# Nanobody variants against a Streptomyces isopentenyl-diphosphate Delta-isomerase

The target was isopentenyl-diphosphate Delta-isomerase from Streptomyces, an enzyme that interconverts the five-carbon building blocks of isoprenoids. The site comprised a strand, the helix at the end of the chain shown, and neighboring loops.

Target sequence: MAEPVDQVDEHDRVIGVVDRAEAQRANLLHRIAVTVCRDPDDRVLVHRRPDDDSRHPGHYDSVAGGAANVGEGYGEAAARELREEFGIRLPAPPPLVFKRIIHGRYGRYWLGVHEARLDAATIAAITANPREIAWWGWMTVPELREAAARLPFVGGEDSALWTYLALTA

Starting nanobody sequence: EVQLVESGGGLVQPGRSLTLSCAASGFTISDYLAGWYRQAPGKQRELVAAILDRYTRSADSVKGRFTISRDNAKNSIYLQMNSLRPEDTALYYCAARDVSSESGPLYWGQGTQVTVSS

Folding the sequences together gives this model.
């Protein structure tokens, strides 16, 4: 099993362990945790996936995250992914804004969307993992809206970002 | 045919209450991120309140005074507007976005006018 994950049901209860690739192929639910990161000026952390990424190659993304490990809750997974992808270390797991089943390009999954408001010291210490992040930067919401109209973004206009903004901004 | 139809707007005195209604047809509103937006003359349209599943939000400018709710049996959302102020005067729109997929349409209603004046 190359990437074991908790399999969950439609009520987000753990019912077993499955390989993530198998979950994708068999349309089985697993947990994905992502975070919208905000700087002190309310800009959003945006990154571009490597061109050789197995999912959404070369696409821009306004959330950072990935699949939760076996036994890992959403907040733990969100915090771990921020450390692994950006070297971001938070004093506590980022708060959940909402969770929902998503019918995505690569199958169904439970998505937990979190918010992290980063201080200047944390931002200055960001060290992006080049195996996962080809480019990153900060965008205001208007800049993001313009960029999403011109560049390939994960989820396009109906991405987790816009649901997050409706529930927080 | 997808439709969102707002009702309940009108002229009210400051301090009074109004309830706006938005009836959805052609889709199931509970599957959508639904909300109320408003646009005052000369201003940009702004989010007033939103609902998705059990999650709700009201904008800071109306927090504590306006409450969004949904009635799945009537396929409708509501905006309870209490302690109305002149600055709440605006055209109020119902909107819904399909968020069960990574991509989906955004629908708007025609709007209902709320005027708060002595």
């Amino acid at each position: 099993m190359a990437e074991p994950v908790d399999q969950v049901d439609e009520h987000d209860r753990v019912i077993g362990v499955v390989d993530r690739a198998e979950a994708q192929r068999a349309n089985l639910l697993h947990r994905i945790a992502v975070t919208v990161c905000r700087d002190p000026d309310d800009r959003v952390l945006v990154h571009r996936r490597p061109d050789d990424d197995s999912r959404h190659p070369g696409h821009y993304d306004s959330v950072a995250g990935g699949a939760a490990n076996v036994g890992e809750g959403y907040g733990e997974a969100a915090a771990r992914e921020l450390r692994e992808e950006f070297g971001i270390r938070l004093p506590a797991p980022p708060p959940l804004v909402f969770k929902r089943i998503i019918h995505g390009r690569y199958g169904r999954y439970w998505l937990g969307v979190h918010e992290a408001r980063l201080d200047a010291a944390t931002i200055a210490a960001i060290t992006a993992n080049p195996r996962e992040i080809a480019w990153w930067g900060w965008m205001t919401v208007p800049e993001l809206r313009e960029a999403a109209a011109r560049l390939p973004f994960v989820g396009g206009e109906d991405s987790a970002l816009w649901t997050y903004l409706a529930l927080t901004a | 045919e997808v439709q969102l139809v707002e009702s309940g707007g009108g002229l009210v005195q400051p301090g009074r209450s109004l309830t706006l209604s938005c009836a959805a047809s052609g889709f199931t509103i509970s599957d959508y991120l639904a909300g109320w937006y408003r646009q005052a003359p000369g201003k940009q349209r702004e989010l007033v309140a939103a609902i998705l599943d059990r999650y709700t939000r009201s904008a800071d400018s109306v927090k504590g005074r306006f409450t969004i709710s949904r009635d799945n049996a009537k396929n409708s959302i509501y905006l309870q507007m209490n302690s109305l102020r002149p600055e709440d005067t605006a055209l109020y729109y119902c909107a819904a976005r399909d968020v069960s997929s990574e991509s989906g349409p955004l629908y708007w209603g025609q709007g209902t006018q709320v005027t708060v004046s002595s």

All structures and outcomes here were computational predictions, and none was measured. Numbering is sequential along each chain and follows no antibody scheme.

In the starting model, binder L33, L47 and A50 gathered around A166 on the target helix. In the binder's CDR2, L52 and Y55 lay against the strand, D53 formed a salt bridge with target R100, and R57 reached the helix end. CDR3 ran past target H103 and D158. Each step modified the parent sequence, meaning the best design up to that point.

## 1. R54->G, R57->Y, R97->Y

The substitutions R54->G, R57->Y and R97->Y were computed to be strongly unfavorable. Binder R57 had hydrogen-bonded to the backbone of target T168 and A169, binder R97 had rested on target D158, and binder R54 had only grazed target K99. The variant could not be placed reliably, so the cost of losing each arginine was unclear.

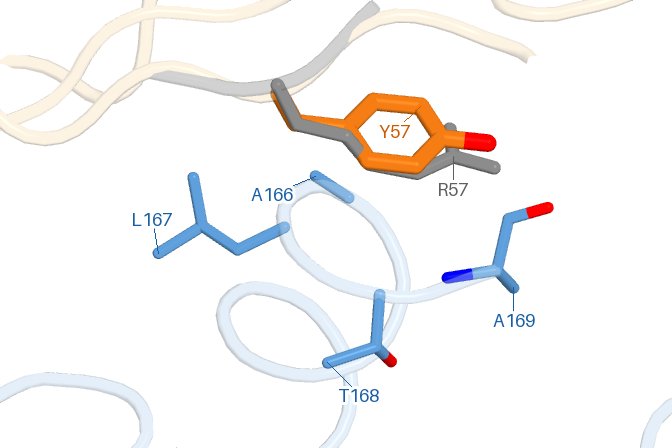
Binder R57->Y overlaid on the parent pose beside target A166 to A169, with the old side chain gray, the new one orange and the target blue. In every panel, a dashed line is a polar contact in that particular model; the description keeps to bonds found in a majority of the models.

## 2. V99->A, S101->T

With V99->A and S101->T, the design ranked higher and became the parent sequence. Alanine at binder position 99 lay against target R100, as valine had. Binder position 101 stayed peripheral, brushing target I102 and H103 in place of H103 and D158. These small differences did not explain the gain.

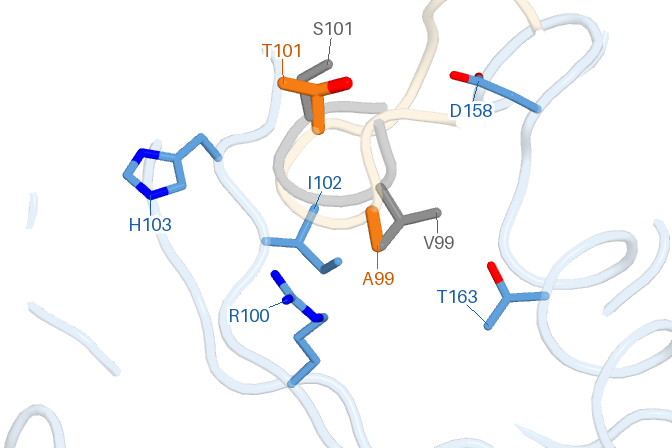
Binder V99->A and S101->T with target R100, I102, H103, D158 and T163.

## 3. D53->G, R57->Q, S103->F

The modelled interface deteriorated sharply with D53->G, R57->Q and S103->F, leaving no dependable pose. Glycine could not replace the salt bridge from binder D53 to target R100. Binder R57 had lain along target L167 and T168, while binder S103 had sat beside target G155 and D158, where a phenyl ring may have lacked room.

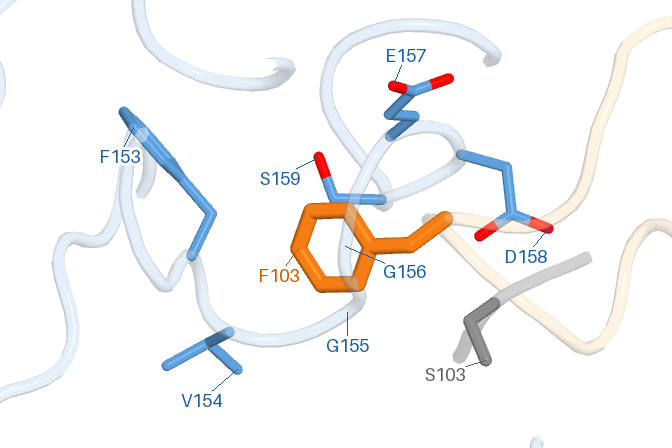
Binder S103->F overlaid on the parent pose beside target F153 to S159.

## 4. L33->D, R97->E

Together, L33->D and R97->E were expected to hurt badly. Binder L33 had covered target T163 and A166, and in this parent binder R97 leaned on target W162. No trustworthy complex emerged. Burying a carboxylate against the helix and putting another near target D158 were both plausible penalties.

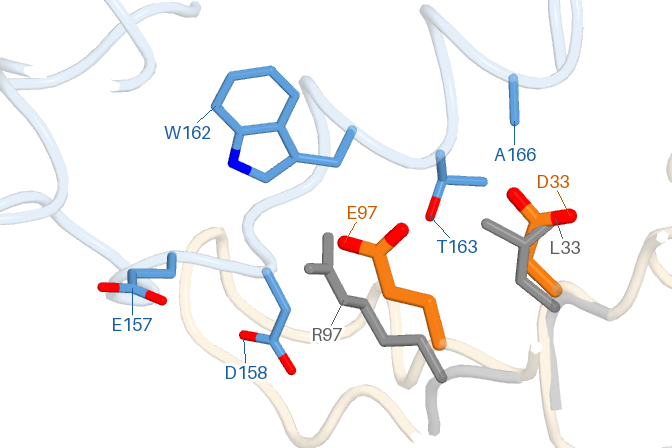
Binder R97->E and L33->D overlaid on the parent pose, with target E157, D158, W162, T163 and A166.

## 5. R97->K, T101->R, S103->G

The variant carrying R97->K, T101->R and S103->G ranked about level with the parent sequence, which was retained. Binder K97 formed a salt bridge with target D158 in place of arginine's contact with target W162. Binder R101 settled against target H103, binder E102 gained contact with target G155, and binder G103 remained marginal. The added contacts brought no clear net benefit.

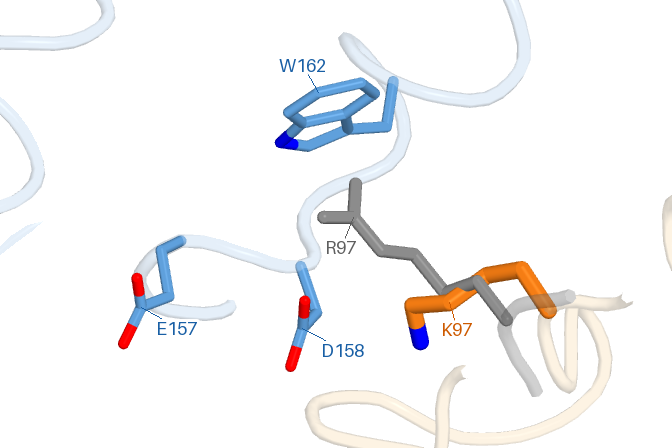
Binder R97->K with target E157, D158 and W162.

## 6. R57->Q, S100->Y, T101->A

Combining R57->Q, S100->Y and T101->A was computed to be highly unfavorable, and the binder's placement became uncertain. Binder S100 had shared a main-chain hydrogen bond with target H103, a close approach that tyrosine might have obstructed. The contact of binder R57 with the helix end was also at stake, whereas binder T101 had hardly touched the target.

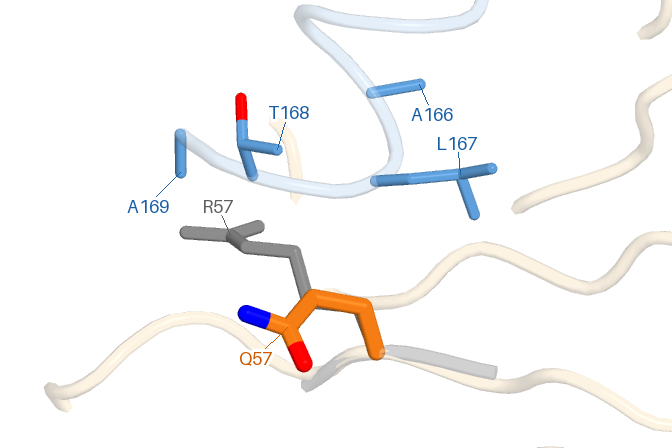
Binder R57->Q overlaid on the parent pose near target A166 to A169.

## 7. Y55->F, R57->T, R97->Q

A design with Y55->F, R57->T and R97->Q ranked far lower and gave no reliable pose. Binder Y55 had set its ring against target F98 and L167 and hydrogen-bonded to the backbone of target K99. Phenylalanine lacked the hydroxyl that probably made this bond. However, the binder arginines contacting target L167, T168 and W162 were replaced too, so the hydroxyl's contribution was not isolated.

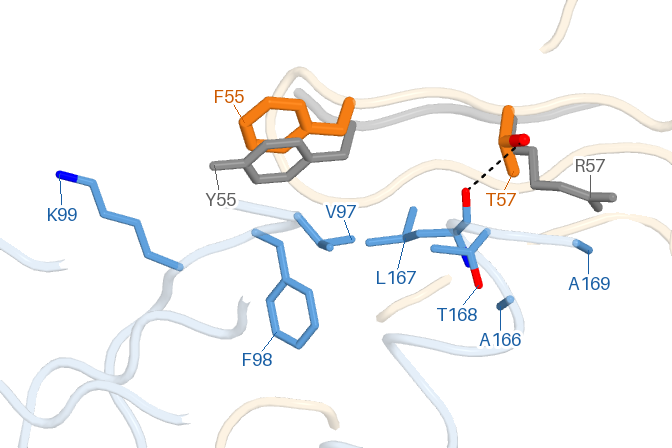
Binder Y55->F and R57->T with target V97 to K99 and A166 to A169.

## 8. R57->I, S103->V

The pair R57->I and S103->V was expected to hurt severely. Binder R57 had extended along target L167 and T168, and binder S103 had skimmed target G155 and D158. Branched, nonpolar side chains may have suited these partly polar surroundings poorly, although the model was too uncertain to show their contacts.

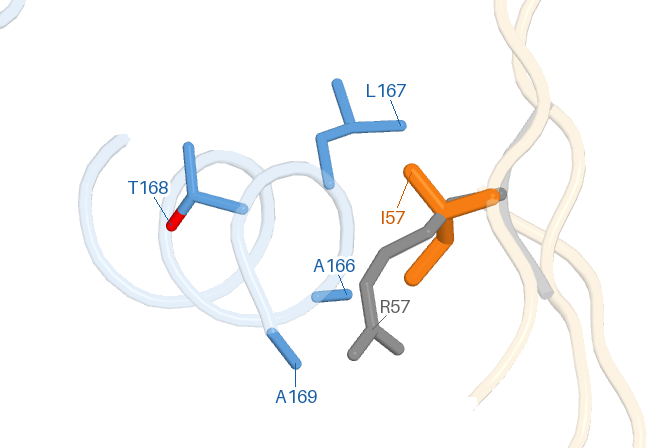
Binder R57->I with target A166, L167, T168 and A169.

## 9. R97->K, A99->V, T101->R

The modelled interface improved with R97->K, A99->V and T101->R, and all three were carried forward. Binder K97 stayed against target W162, now joined by binder L106. The restored binder V99 touched target S159 as well as R100, and the backbones of binder R101 and E102 hydrogen-bonded to that serine. Binder L52 lost contact with target F98.

Closer engagement of CDR3 may have accounted for the gain. Step 5 had included the same lysine and arginine without benefit, which suggested that the residues at binder positions 99 or 103 made the difference.

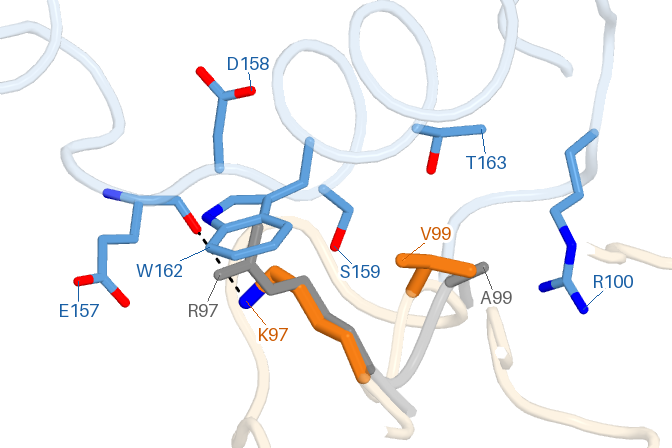
Binder R97->K and A99->V with target R100, D158, S159, W162 and T163.

## 10. A50->L, Y55->E, L106->M

After A50->L, Y55->E and L106->M, the design ranked much lower, with no credible placement. Binder A50 had fitted against target A166, where leucine may have been too large. Glutamate at binder position 55 offered a charge where a ring had covered target F98 and L167. Methionine was a chemically milder replacement for binder L106, which had touched target W162.

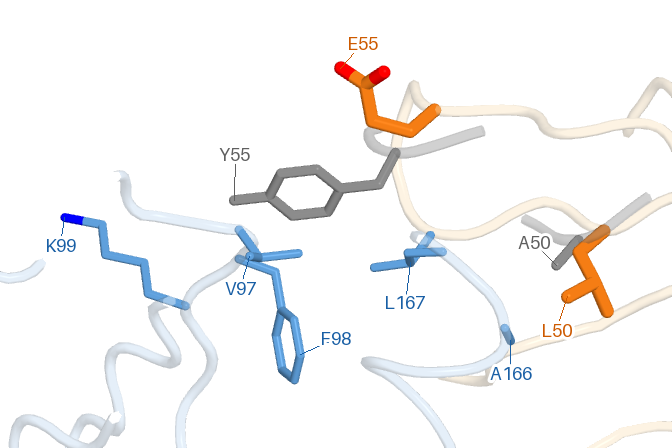
Binder Y55->E and A50->L with target V97, F98, K99, A166 and L167.

## 11. R57->K, V99->P, S103->R

The set R57->K, V99->P and S103->R was computed to be very unfavorable, and its pose was unresolved. Binder R57 had hydrogen-bonded to the backbone of target A169, binder V99 had contacted target R100 and S159, and binder S103 had bordered target D158 and S159. Proline could have distorted CDR3, and the incoming arginine could have crowded it.

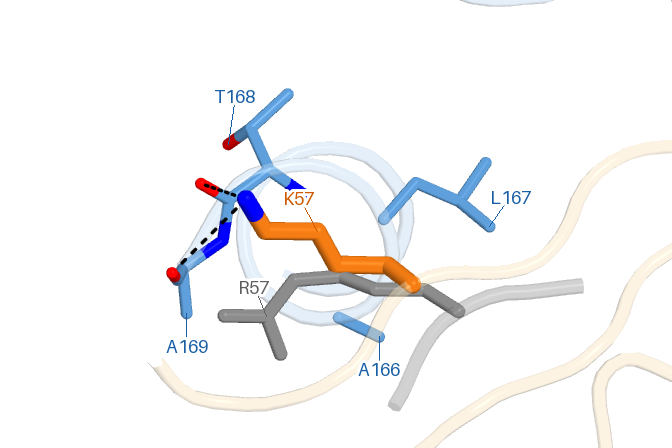
Binder R57->K beside target A166 to A169.

## 12. Y55->T, R57->K

With Y55->T and R57->K, the variant ranked lower. Binder T55 only grazed target L167, giving up tyrosine's contact with target F98 and its bond to the K99 backbone. Binder K57 still lay along the helix end but lacked the hydrogen bond to target A169. CDR3 also lost contacts with target S159 and W162. New packing by binder L33 and L52 around target L167 and F98 apparently did not compensate.

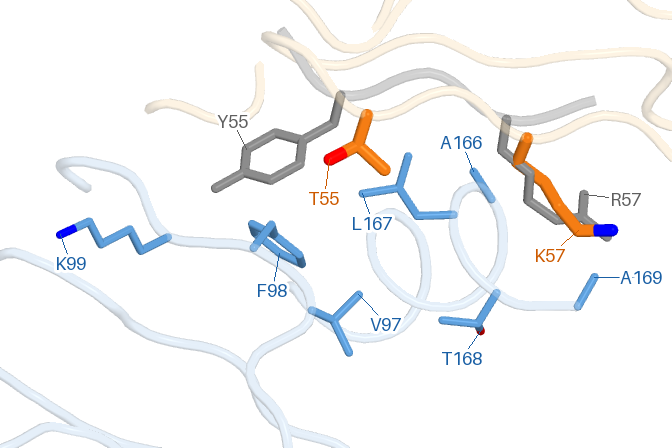
Binder R57->K and Y55->T with target V97 to K99 and A166 to A169.

## 13. R57->N, S100->G, S103->G

The substitutions R57->N, S100->G and S103->G were computed to be strongly favorable and entered the parent sequence. Binder N57 kept contact with target L167 and T168 and hydrogen-bonded to the backbone of A166 instead of A169. Binder G100 preserved the main-chain bond to target H103, while the backbone of binder G103 gained a bond to target D158. Binder L52 and Y55 picked up target F98 and V97, respectively, although binder K97 left target W162, and binder V99 and R101 lost their interactions with target S159.

The short amide may have suited the exposed backbone at the helix end, and the glycines may have let CDR3 turn more easily. No substitution was tested alone, and S103->G had also appeared in the neutral step 5.

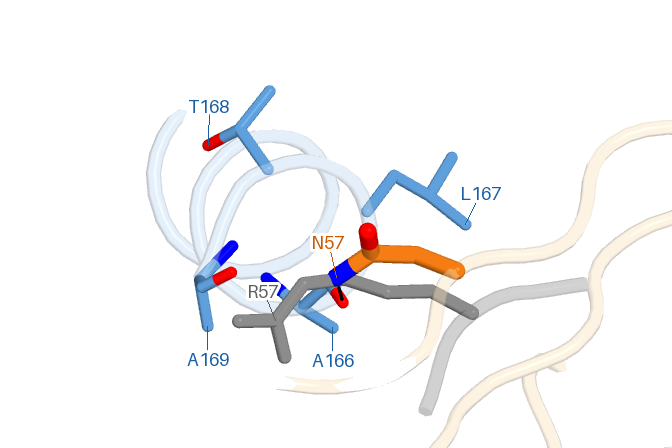
Binder R57->N with target A166, L167, T168 and A169.

## 14. L33->D, V99->I, G103->S

The modelled interface deteriorated greatly under L33->D, V99->I and G103->S. As in step 4, aspartate replaced the binder leucine covering target T163 and A166, and no convincing pose remained. Serine might also have disturbed the backbone bond from binder G103 to target D158. Binder V99 had made only glancing contacts in this parent.

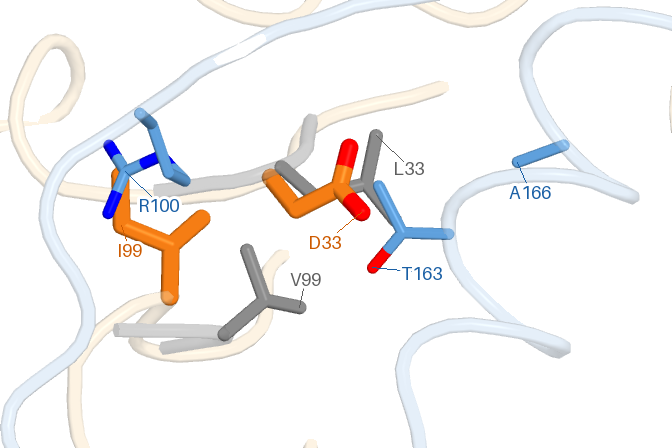
Binder L33->D and V99->I overlaid on the parent pose, with target R100, T163 and A166.

## 15. L33->A, N57->E, R101->H

Introducing L33->A, N57->E and R101->H was expected to hurt greatly. Without a reliable complex, the reasons could only be inferred. Alanine offered less surface to target T163 and A166, and a glutamate side chain could not donate the hydrogen bond that binder N57 had probably given the target A166 backbone. Binder R101 had been only lightly engaged with target H103 and D158.

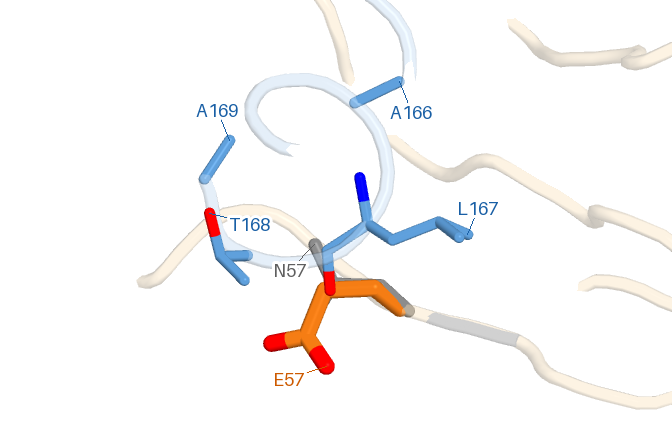
Binder N57->E overlaid on the parent pose beside target A166 to A169.

## 16. L33->V, D53->T, G104->Q

The combination of L33->V, D53->T and G104->Q ranked far lower and could not be positioned with confidence. Threonine removed the charge paired with target R100, as glycine had in step 3. Valine shortened the binder's reach toward target T163 and A166, and glutamine may have strained the turn in which the backbone of binder G104 bonded to target D158.

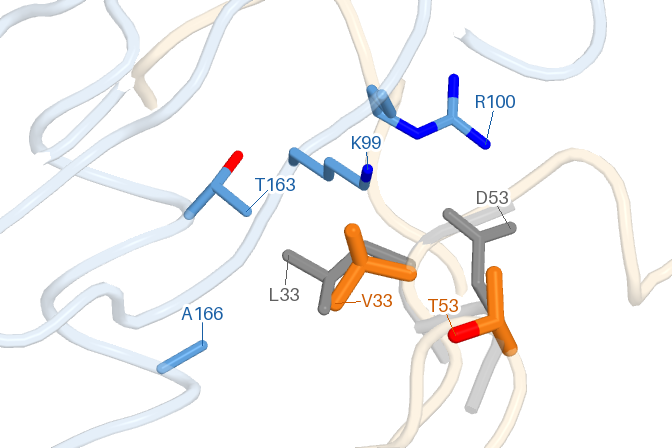
Binder D53->T and L33->V overlaid on the parent pose, with target K99, R100, T163 and A166.

## 17. L33->W, G100->I

With L33->W and G100->I, the modelled interface deteriorated severely. Binder W33 touched target A166 but no longer T163, and binder I100 rested on target H103 without the main-chain hydrogen bond. The pose shifted, separating binder A50 from target A166 and binder Y55 from target L167, and breaking binder N57's bond to the helix. Added bulk at either position may have displaced the nanobody.

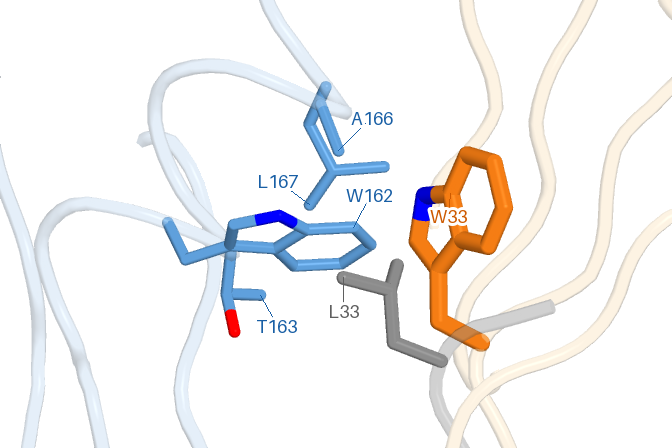
Binder L33->W with target W162, T163, A166 and L167.

## The resulting design and what the predictions favored

The best design was that of step 13, which ranked far above the start and differed from it by R57->N, R97->K, S100->G, S101->R and S103->G. Its interface was predicted with confidence.

Final sequence: EVQLVESGGGLVQPGRSLTLSCAASGFTISDYLAGWYRQAPGKQRELVAAILDRYTNSADSVKGRFTISRDNAKNSIYLQMNSLRPEDTALYYCAAKDVGREGGPLYWGQGTQVTVSS

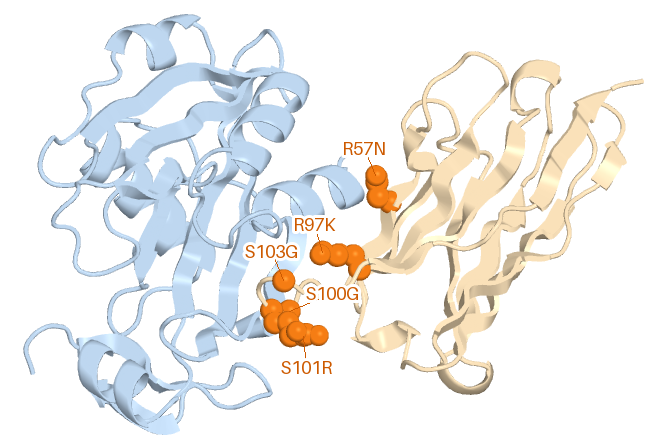
The whole final complex, with the target pale blue, the binder pale orange and the side chains that differ from the start as orange spheres.

The predictions favored a closely fitted nonpolar center, with binder L33, L47 and the small A50 around target A166, and binder L52 and Y55 spanning target F98 and L167. Polar partners surrounded it: binder Y55 bonded to the target K99 backbone, an acid at binder position 53 met target R100, and a short amide at binder position 57 met the helix end.

In CDR3, the favored arrangement used lysine at position 97 to pair with target D158 and otherwise relied largely on the main chain. Binder G100 bonded to target H103, and binder G103 and G104 to target D158.

The predictions disfavored variants that charged, shrank or enlarged binder L33, removed the D53 charge, replaced Y55, or put bulky residues at binder positions 50, 100, 103 or 104. At position 57, only arginine and asparagine appeared in leading designs. Because substitutions always came in groups, these preferences were better supported as combinations than as rules for single residues.